Biochemist: The target is the bacterial hydrogenase maturation factor HypA: MHELSIAMSIIDIAAETSRTHDDARVIAVHLKIGRMSGVVIDALLSAFTIAKEDTVLANAKLMIEDLPVKVRCPKCQCERLADSIQCLCCSVCRTVSAEITQGDELDVVAVELEPLEIRQ

The starting binder is a nanobody, numbered sequentially rather than by an antibody scheme: QLQLQESGPGLVKPSETLSLTCTVSGGSISKSLHSWGWIRQPPGKGLEWIGHIFNGRFTDYNPSLENRVTISVDTSKNQFSLKLSSVTAADTAVYYCARRLLSGYLPSHRGQGTLVTVSS

A model of the two together, with the target as the first chain:
Amino acid sequence: MHELSIAMSIIDIAAETSRTHDDARVIAVHLKIGRMSGVVIDALLSAFTIAKEDTVLANAKLMIEDLPVKVRCPKCQCERLADSIQCLCCSVCRTVSAEITQGDELDVVAVELEPLEIRQ
Amino acid sequence: QLQLQESGPGLVKPSETLSLTCTVSGGSISKSLHSWGWIRQPPGKGLEWIGHIFNGRFTDYNPSLENRVTISVDTSKNQFSLKLSSVTAADTAVYYCARRLLSGYLPSHRGQGTLVTVSS
Repeated sequence: MHELSIAMSIIDIAAETSRTHDDARVIAVHLKIGRMSGVVIDALLSAFTIAKEDTVLANAKLMIEDLPVKVRCPKCQCERLADSIQCLCCSVCRTVSAEITQGDELDVVAVELEPLEIRQ
Repeated sequence: QLQLQESGPGLVKPSETLSLTCTVSGGSISKSLHSWGWIRQPPGKGLEWIGHIFNGRFTDYNPSLENRVTISVDTSKNQFSLKLSSVTAADTAVYYCARRLLSGYLPSHRGQGTLVTVSS
């Protein structure tokens, strides 16, 4: 259910882009999805397959960049991969960090449209 | 980076409507698949969730407040807002705007907060 609502929102965003470009068909939608977003990617793909029917996205695919969790380590004073999503710990010094710098993304970053035909 | 900033009057008279605006910079509400919402902290007490809005139209309000709360989005200004009607002294709190993690109870990003005092 969560993923279906997200799929419908993706379609809304991409359809608005299509509408402003002469109802061009959508080829792909590019997403950034962080591992802390709570989205199950396979469930999203399934929901999108159902929701895109009879829309300008009927033949579109999702291009997903799956982003790992990063934190700002207060001890190292730099950005580090987190040990796990259950422990937001610096992967180098093991210090717990409250500052997440990557991993909560859930964004449409690009909508790829079918090219305009050459009229010549 | 994504930043949220609360604005609005710091003093509201009893029975009137508390109105706050959150301005989002470094990100786009209209291209985000997150929920956006409001949290408050009464003096000396814990954080209390007020509500969230998804896709600019699907609201989820704390049941204890739902009859008095309206959350809305202005995509053209990249802002969302809170209106809380019929306020009393019990509504005195620090108010935070926030972007919510889909799977979590914690905001991914939160403003610095603004104190609103309800006083005659």

Where does it sit?

Structural biologist: Against HypA's first helix, around S9 and D12, the strand from L106 to V108, and the loop carrying D104. Every structure here, and every gain, loss or tie, is computed rather than measured.

Biochemist: The binder's N55, in CDR2, rests on target S9 and hydrogen-bonds to D12. Does N55L reduce affinity?

Structural biologist: Yes, predicted affinity falls sharply. No reliable bound arrangement emerges, probably because leucine puts a greasy group beside a carboxylate and cannot donate the hydrogen bond.

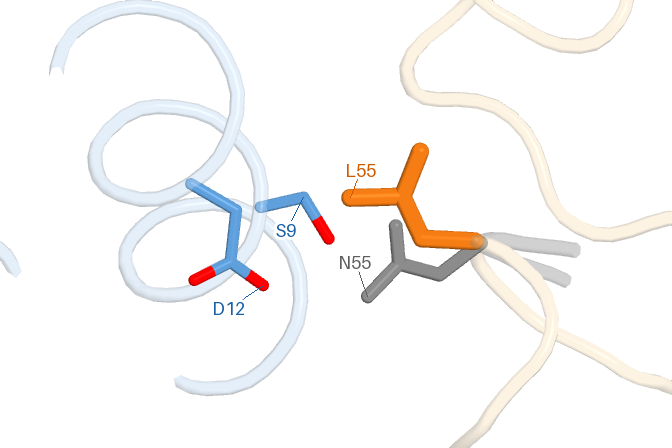
N55L beside target S9 and D12, with the old side chain gray, the new one orange and target residues blue. Only one of the repeated predictions is pictured each time, with dashes for its possible hydrogen bonds; only those that persist from model to model count as bonds in the text.

Biochemist: In CDR1, H34 hydrogen-bonds to the target's D104 backbone and leans on L106. Would you expect H34Y to help engagement?

Structural biologist: No, it should hinder it badly. The docking becomes uncertain; the longer tyrosine likely cannot place its donor where histidine does.

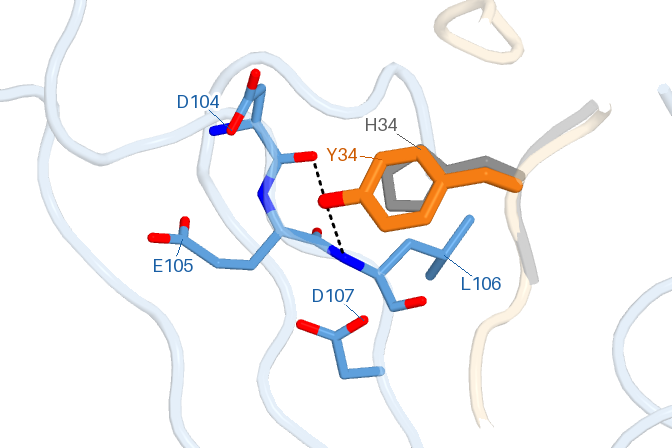
H34Y with target D104 through D107.

Biochemist: H109, in CDR3, only grazes target D104. Would the H109K variant bind more weakly than the running best, or more strongly?

Structural biologist: More strongly, the prediction says, so it becomes the running best. K109 hydrogen-bonds to the backbone of target I100. Lysine's reach and positive charge plausibly suit this acidic loop.

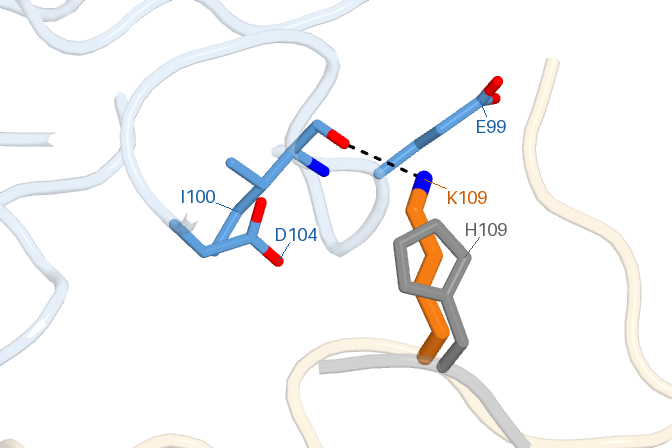
H109K near target E99, I100 and D104.

Biochemist: CDR1's S32 just brushes target L106 and D107. Does S32R cost affinity?

Structural biologist: Yes, the computed loss is large, and the binder has no convincing placement. Arginine may simply be too big for the space between the target's helix and strand.

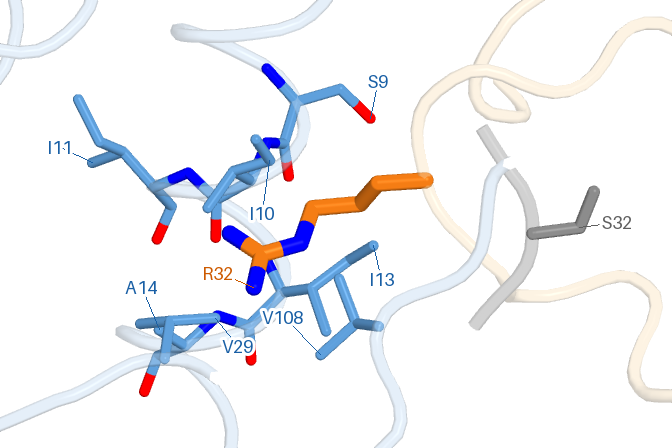
S32R laid onto the earlier design's pose, near target I10, I13, A14 and V108.

Biochemist: Back to the binder's H34, bonded to target D104's backbone and lying against E105 and L106. Should H34F help?

Structural biologist: No, it should hurt considerably. The complex cannot be modelled with confidence. Phenylalanine keeps a flat ring but has no nitrogen for hydrogen bonding, which suggests a ring alone is insufficient.

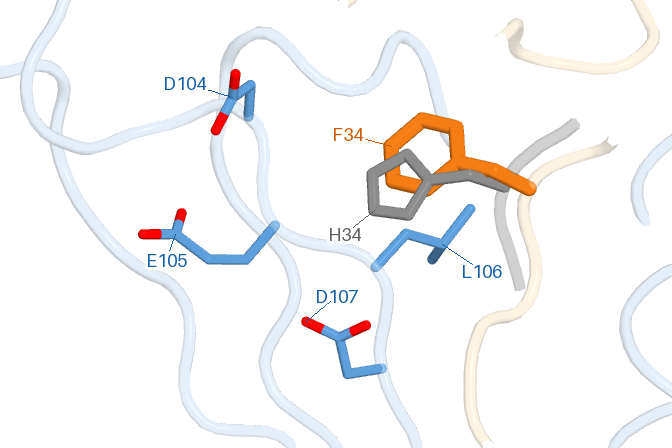
H34F alongside target D104, E105 and L106.

Biochemist: K31, in CDR1, pairs its backbone with that of target V108. Is the K31L variant weaker or stronger?

Structural biologist: Stronger, as modelled, and it joins H109K in the running best. The same backbone hydrogen bond persists, so the contacts don't explain the gain. Leucine may better suit the nonpolar neighborhood of target I13 and V108.

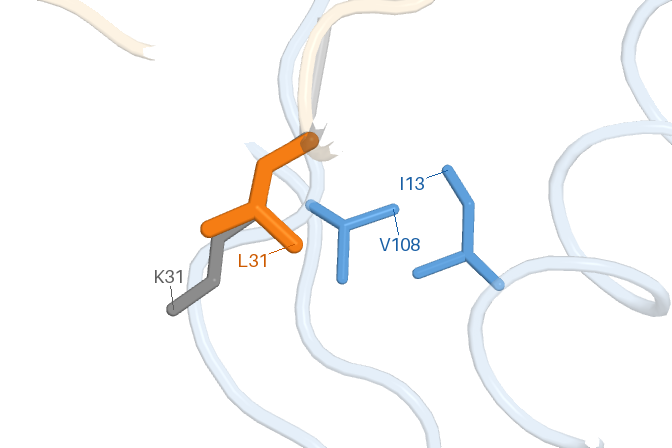
K31L near target I13 and V108.

Biochemist: CDR1's L33 nestles among target I6, S9, I10 and L106, with a backbone hydrogen bond to L106. Does L33Y reduce affinity?

Structural biologist: Yes, a steep drop is predicted, with no dependable binding geometry. Leucine appears to fill a mostly hydrophobic groove between helix and strand, where tyrosine is probably too bulky and its hydroxyl unwelcome.

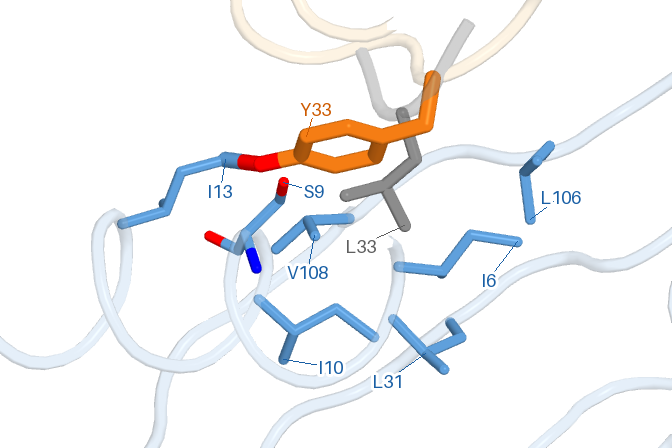
L33Y among target I6, I10, L106 and V108.

Biochemist: S30, also in CDR1, makes glancing contact with target I13. Would you expect S30M to help?

Structural biologist: No, predicted engagement is about the same, so serine stays. Methionine also only skims I13, apparently burying little of its extra surface.

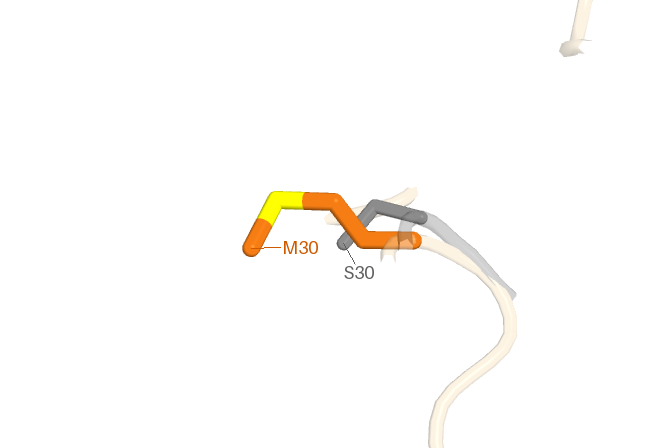
S30M, with no target residue close enough to draw.

Biochemist: The binder's H34 still holds target D104's backbone and touches L106. Would the H34K variant be weaker or stronger than the running best?

Structural biologist: Far weaker, by prediction, and without a trustworthy pose. Lysine can donate hydrogen bonds but is long and flexible. Taken with tyrosine and phenylalanine, this suggests the site needs histidine's compact shape and precisely placed donor together.

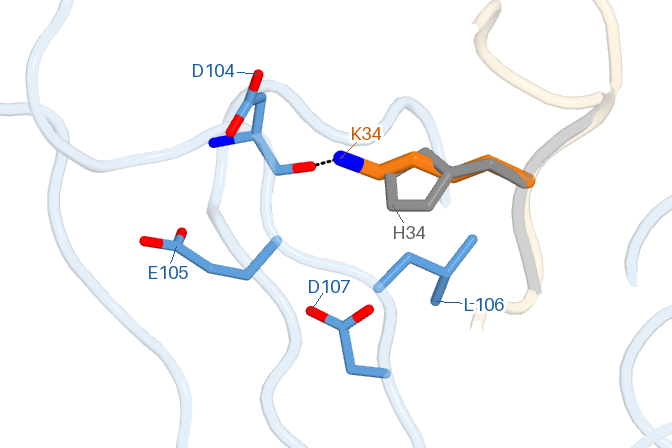
H34K beside target D104 through D107.

Biochemist: F54, in CDR2, lies across target S5 and S9. Does F54P lower affinity?

Structural biologist: Yes, computed affinity declines. Proline keeps no lasting contact, and the binder's N55 loses its hydrogen bond to target D12, although its R57 now touches target M8. Proline probably both uncovers the helix surface and reshapes CDR2.

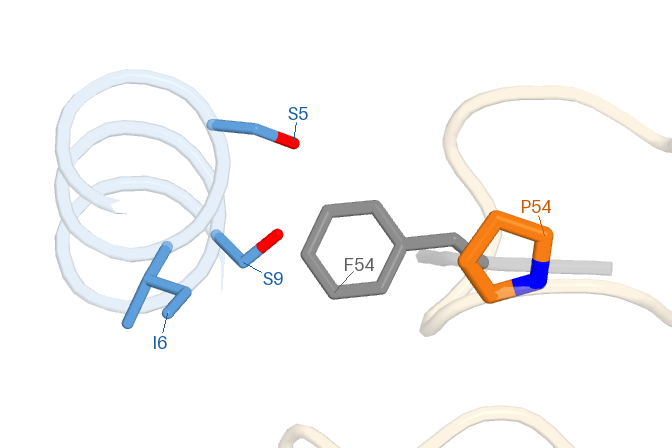
F54P with target S5, I6 and S9.

Biochemist: CDR2's F58 has no consistent contact with HypA. Should F58I improve engagement?

Structural biologist: No, modelled engagement seems unaffected, and the replacement isn't kept. Isoleucine stays clear of the target too, so this position presumably lies outside the interface.

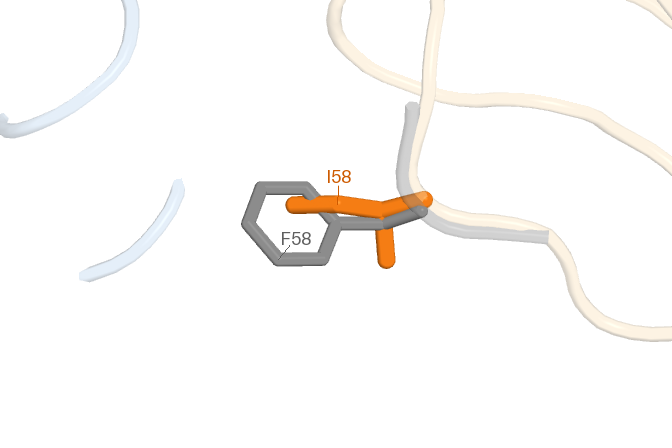
F58I, with no target residue near enough to show.

Biochemist: R99, in CDR3, forms a salt bridge with target D104. Would the R99N variant bind more weakly or more strongly?

Structural biologist: Much more weakly, in the prediction. Asparagine, short and neutral, loses hold of the target, and the binder shifts. Its L31 and L33 lose their backbone bonds to the target strand, L33 trades target I6 for I13, and its R100 picks up target S37. The salt bridge seems to help position the whole nanobody.

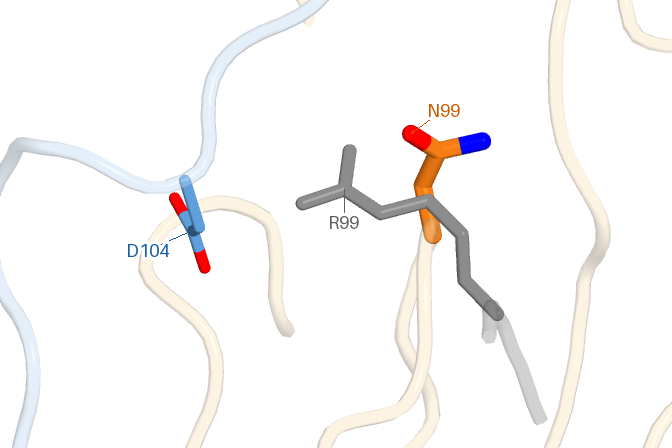
R99N and target D104.

Biochemist: In the running best, N55 sits on target S9 and hydrogen-bonds to both S9 and D12. Does N55T reduce affinity?

Structural biologist: Yes, it is expected to. Threonine maintains no target contact. Since leucine also fares poorly, the position likely needs both polarity and asparagine's reach.

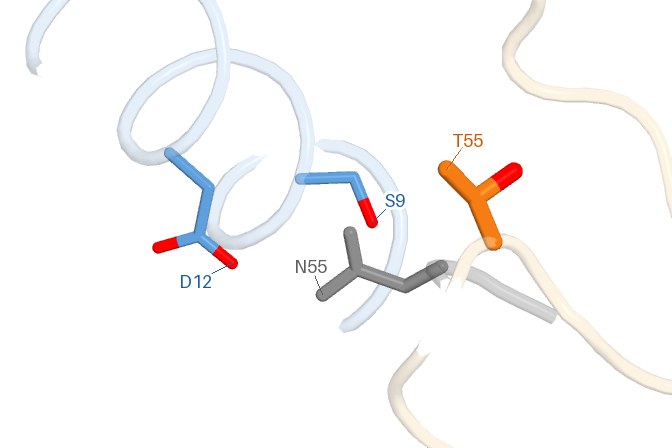
N55T near target S9 and D12.

Biochemist: The binder's L33 occupies that groove formed by target I6, S9, I10 and L106. Would you expect L33Q to help?

Structural biologist: No, it should greatly hinder engagement, and no clear docking is found. Glutamine is near leucine's size, so the likely cost is burying a polar amide among hydrocarbon side chains.

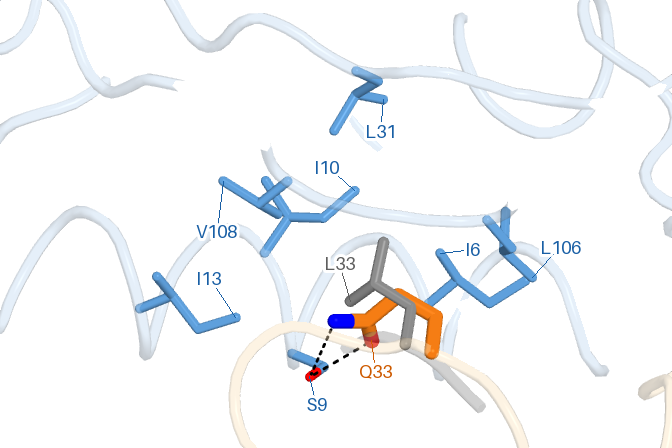
L33Q among target I6, S9, I10 and L106.

Biochemist: What about R99E, at the binder arginine that pairs with target D104: weaker or stronger?

Structural biologist: Far weaker is the prediction, with the binder's placement left in doubt. Glutamate reverses the charge and presumably repels D104.

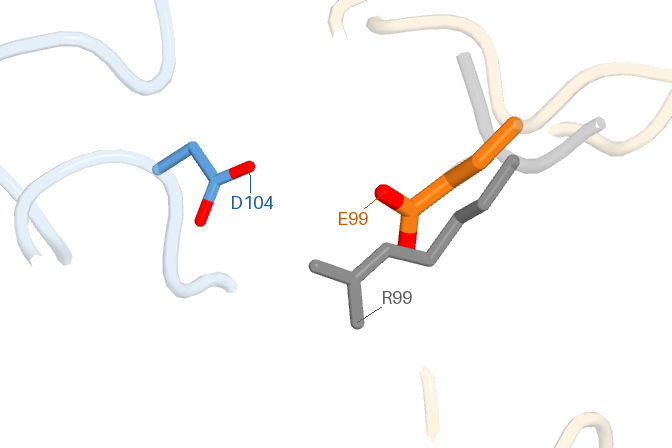
R99E with target D104.

Biochemist: L102, in CDR3, presses against target I6 and L106. Does L102P reduce affinity?

Structural biologist: No, it raises predicted affinity greatly and enters the running best. P102 keeps target L106 and meets H2 in place of I6, while the binder's L101 gains contact with target S37. Proline restricts the backbone and may hold CDR3 in a shape that fits.

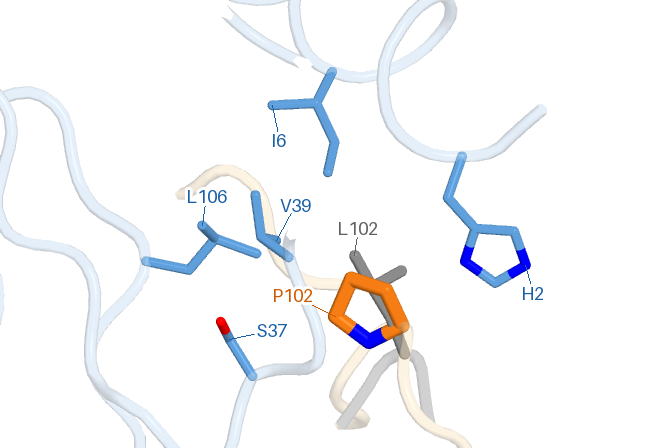
L102P near target H2, I6, S37 and L106.

Biochemist: On that background, the binder's R99 still bridges to target D104. Should R99Q help engagement?

Structural biologist: No, it should hinder it. Glutamine forms no persistent contact, again suggesting that reach and positive charge matter. The predicted loss is smaller than with asparagine, but the backgrounds differ, so the side chain alone may not account for that.

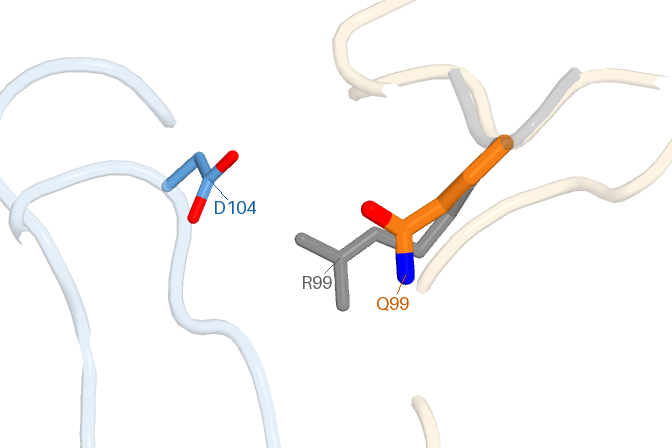
R99Q and target D104.

Biochemist: Which variant is best overall?

Structural biologist: K31L/L102P/H109K, predicted to bind far better than the start, with a confidently modelled interface: QLQLQESGPGLVKPSETLSLTCTVSGGSISLSLHSWGWIRQPPGKGLEWIGHIFNGRFTDYNPSLENRVTISVDTSKNQFSLKLSSVTAADTAVYYCARRLPSGYLPSKRGQGTLVTVSS

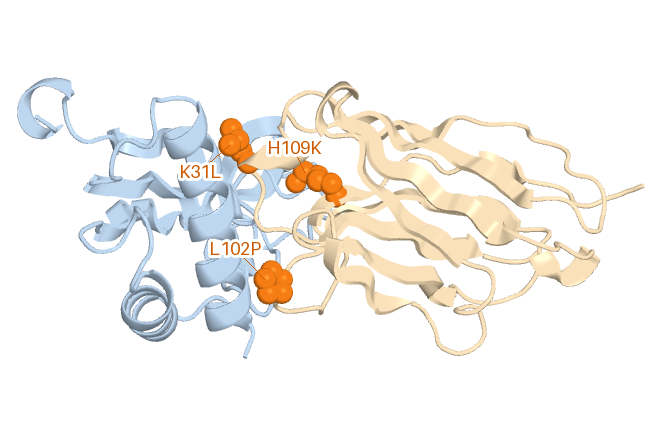
The whole final complex, with HypA pale blue, the binder pale orange and side chains that differ from the start as orange spheres.

Biochemist: So what does this target want from a binder?

Structural biologist: The predictions favor a CDR1 that pairs its backbone with target L106 and V108, with leucine at binder position 31, another at 33 to fill the groove, and histidine at 34 to bond to target D104's backbone. Along the helix, they favor the binder's aromatic F54 over target S5 and S9, and its N55 amide bonding to S9 and D12. The binder's R57 also pairs with D12, though no variant tests it.

In CDR3, they favor long, positive side chains at 99 and 109, both salt-bridged to target D104 in the final model, and proline at 102, whose neighbors L101 and S103 meet target M36 and S37.

They argue against bulk at binder position 32, a larger or polar residue at 33, trading away H34, F54 or N55, and a neutral or acidic residue at 99. The replacements tried at 30 and 58 make little predicted difference.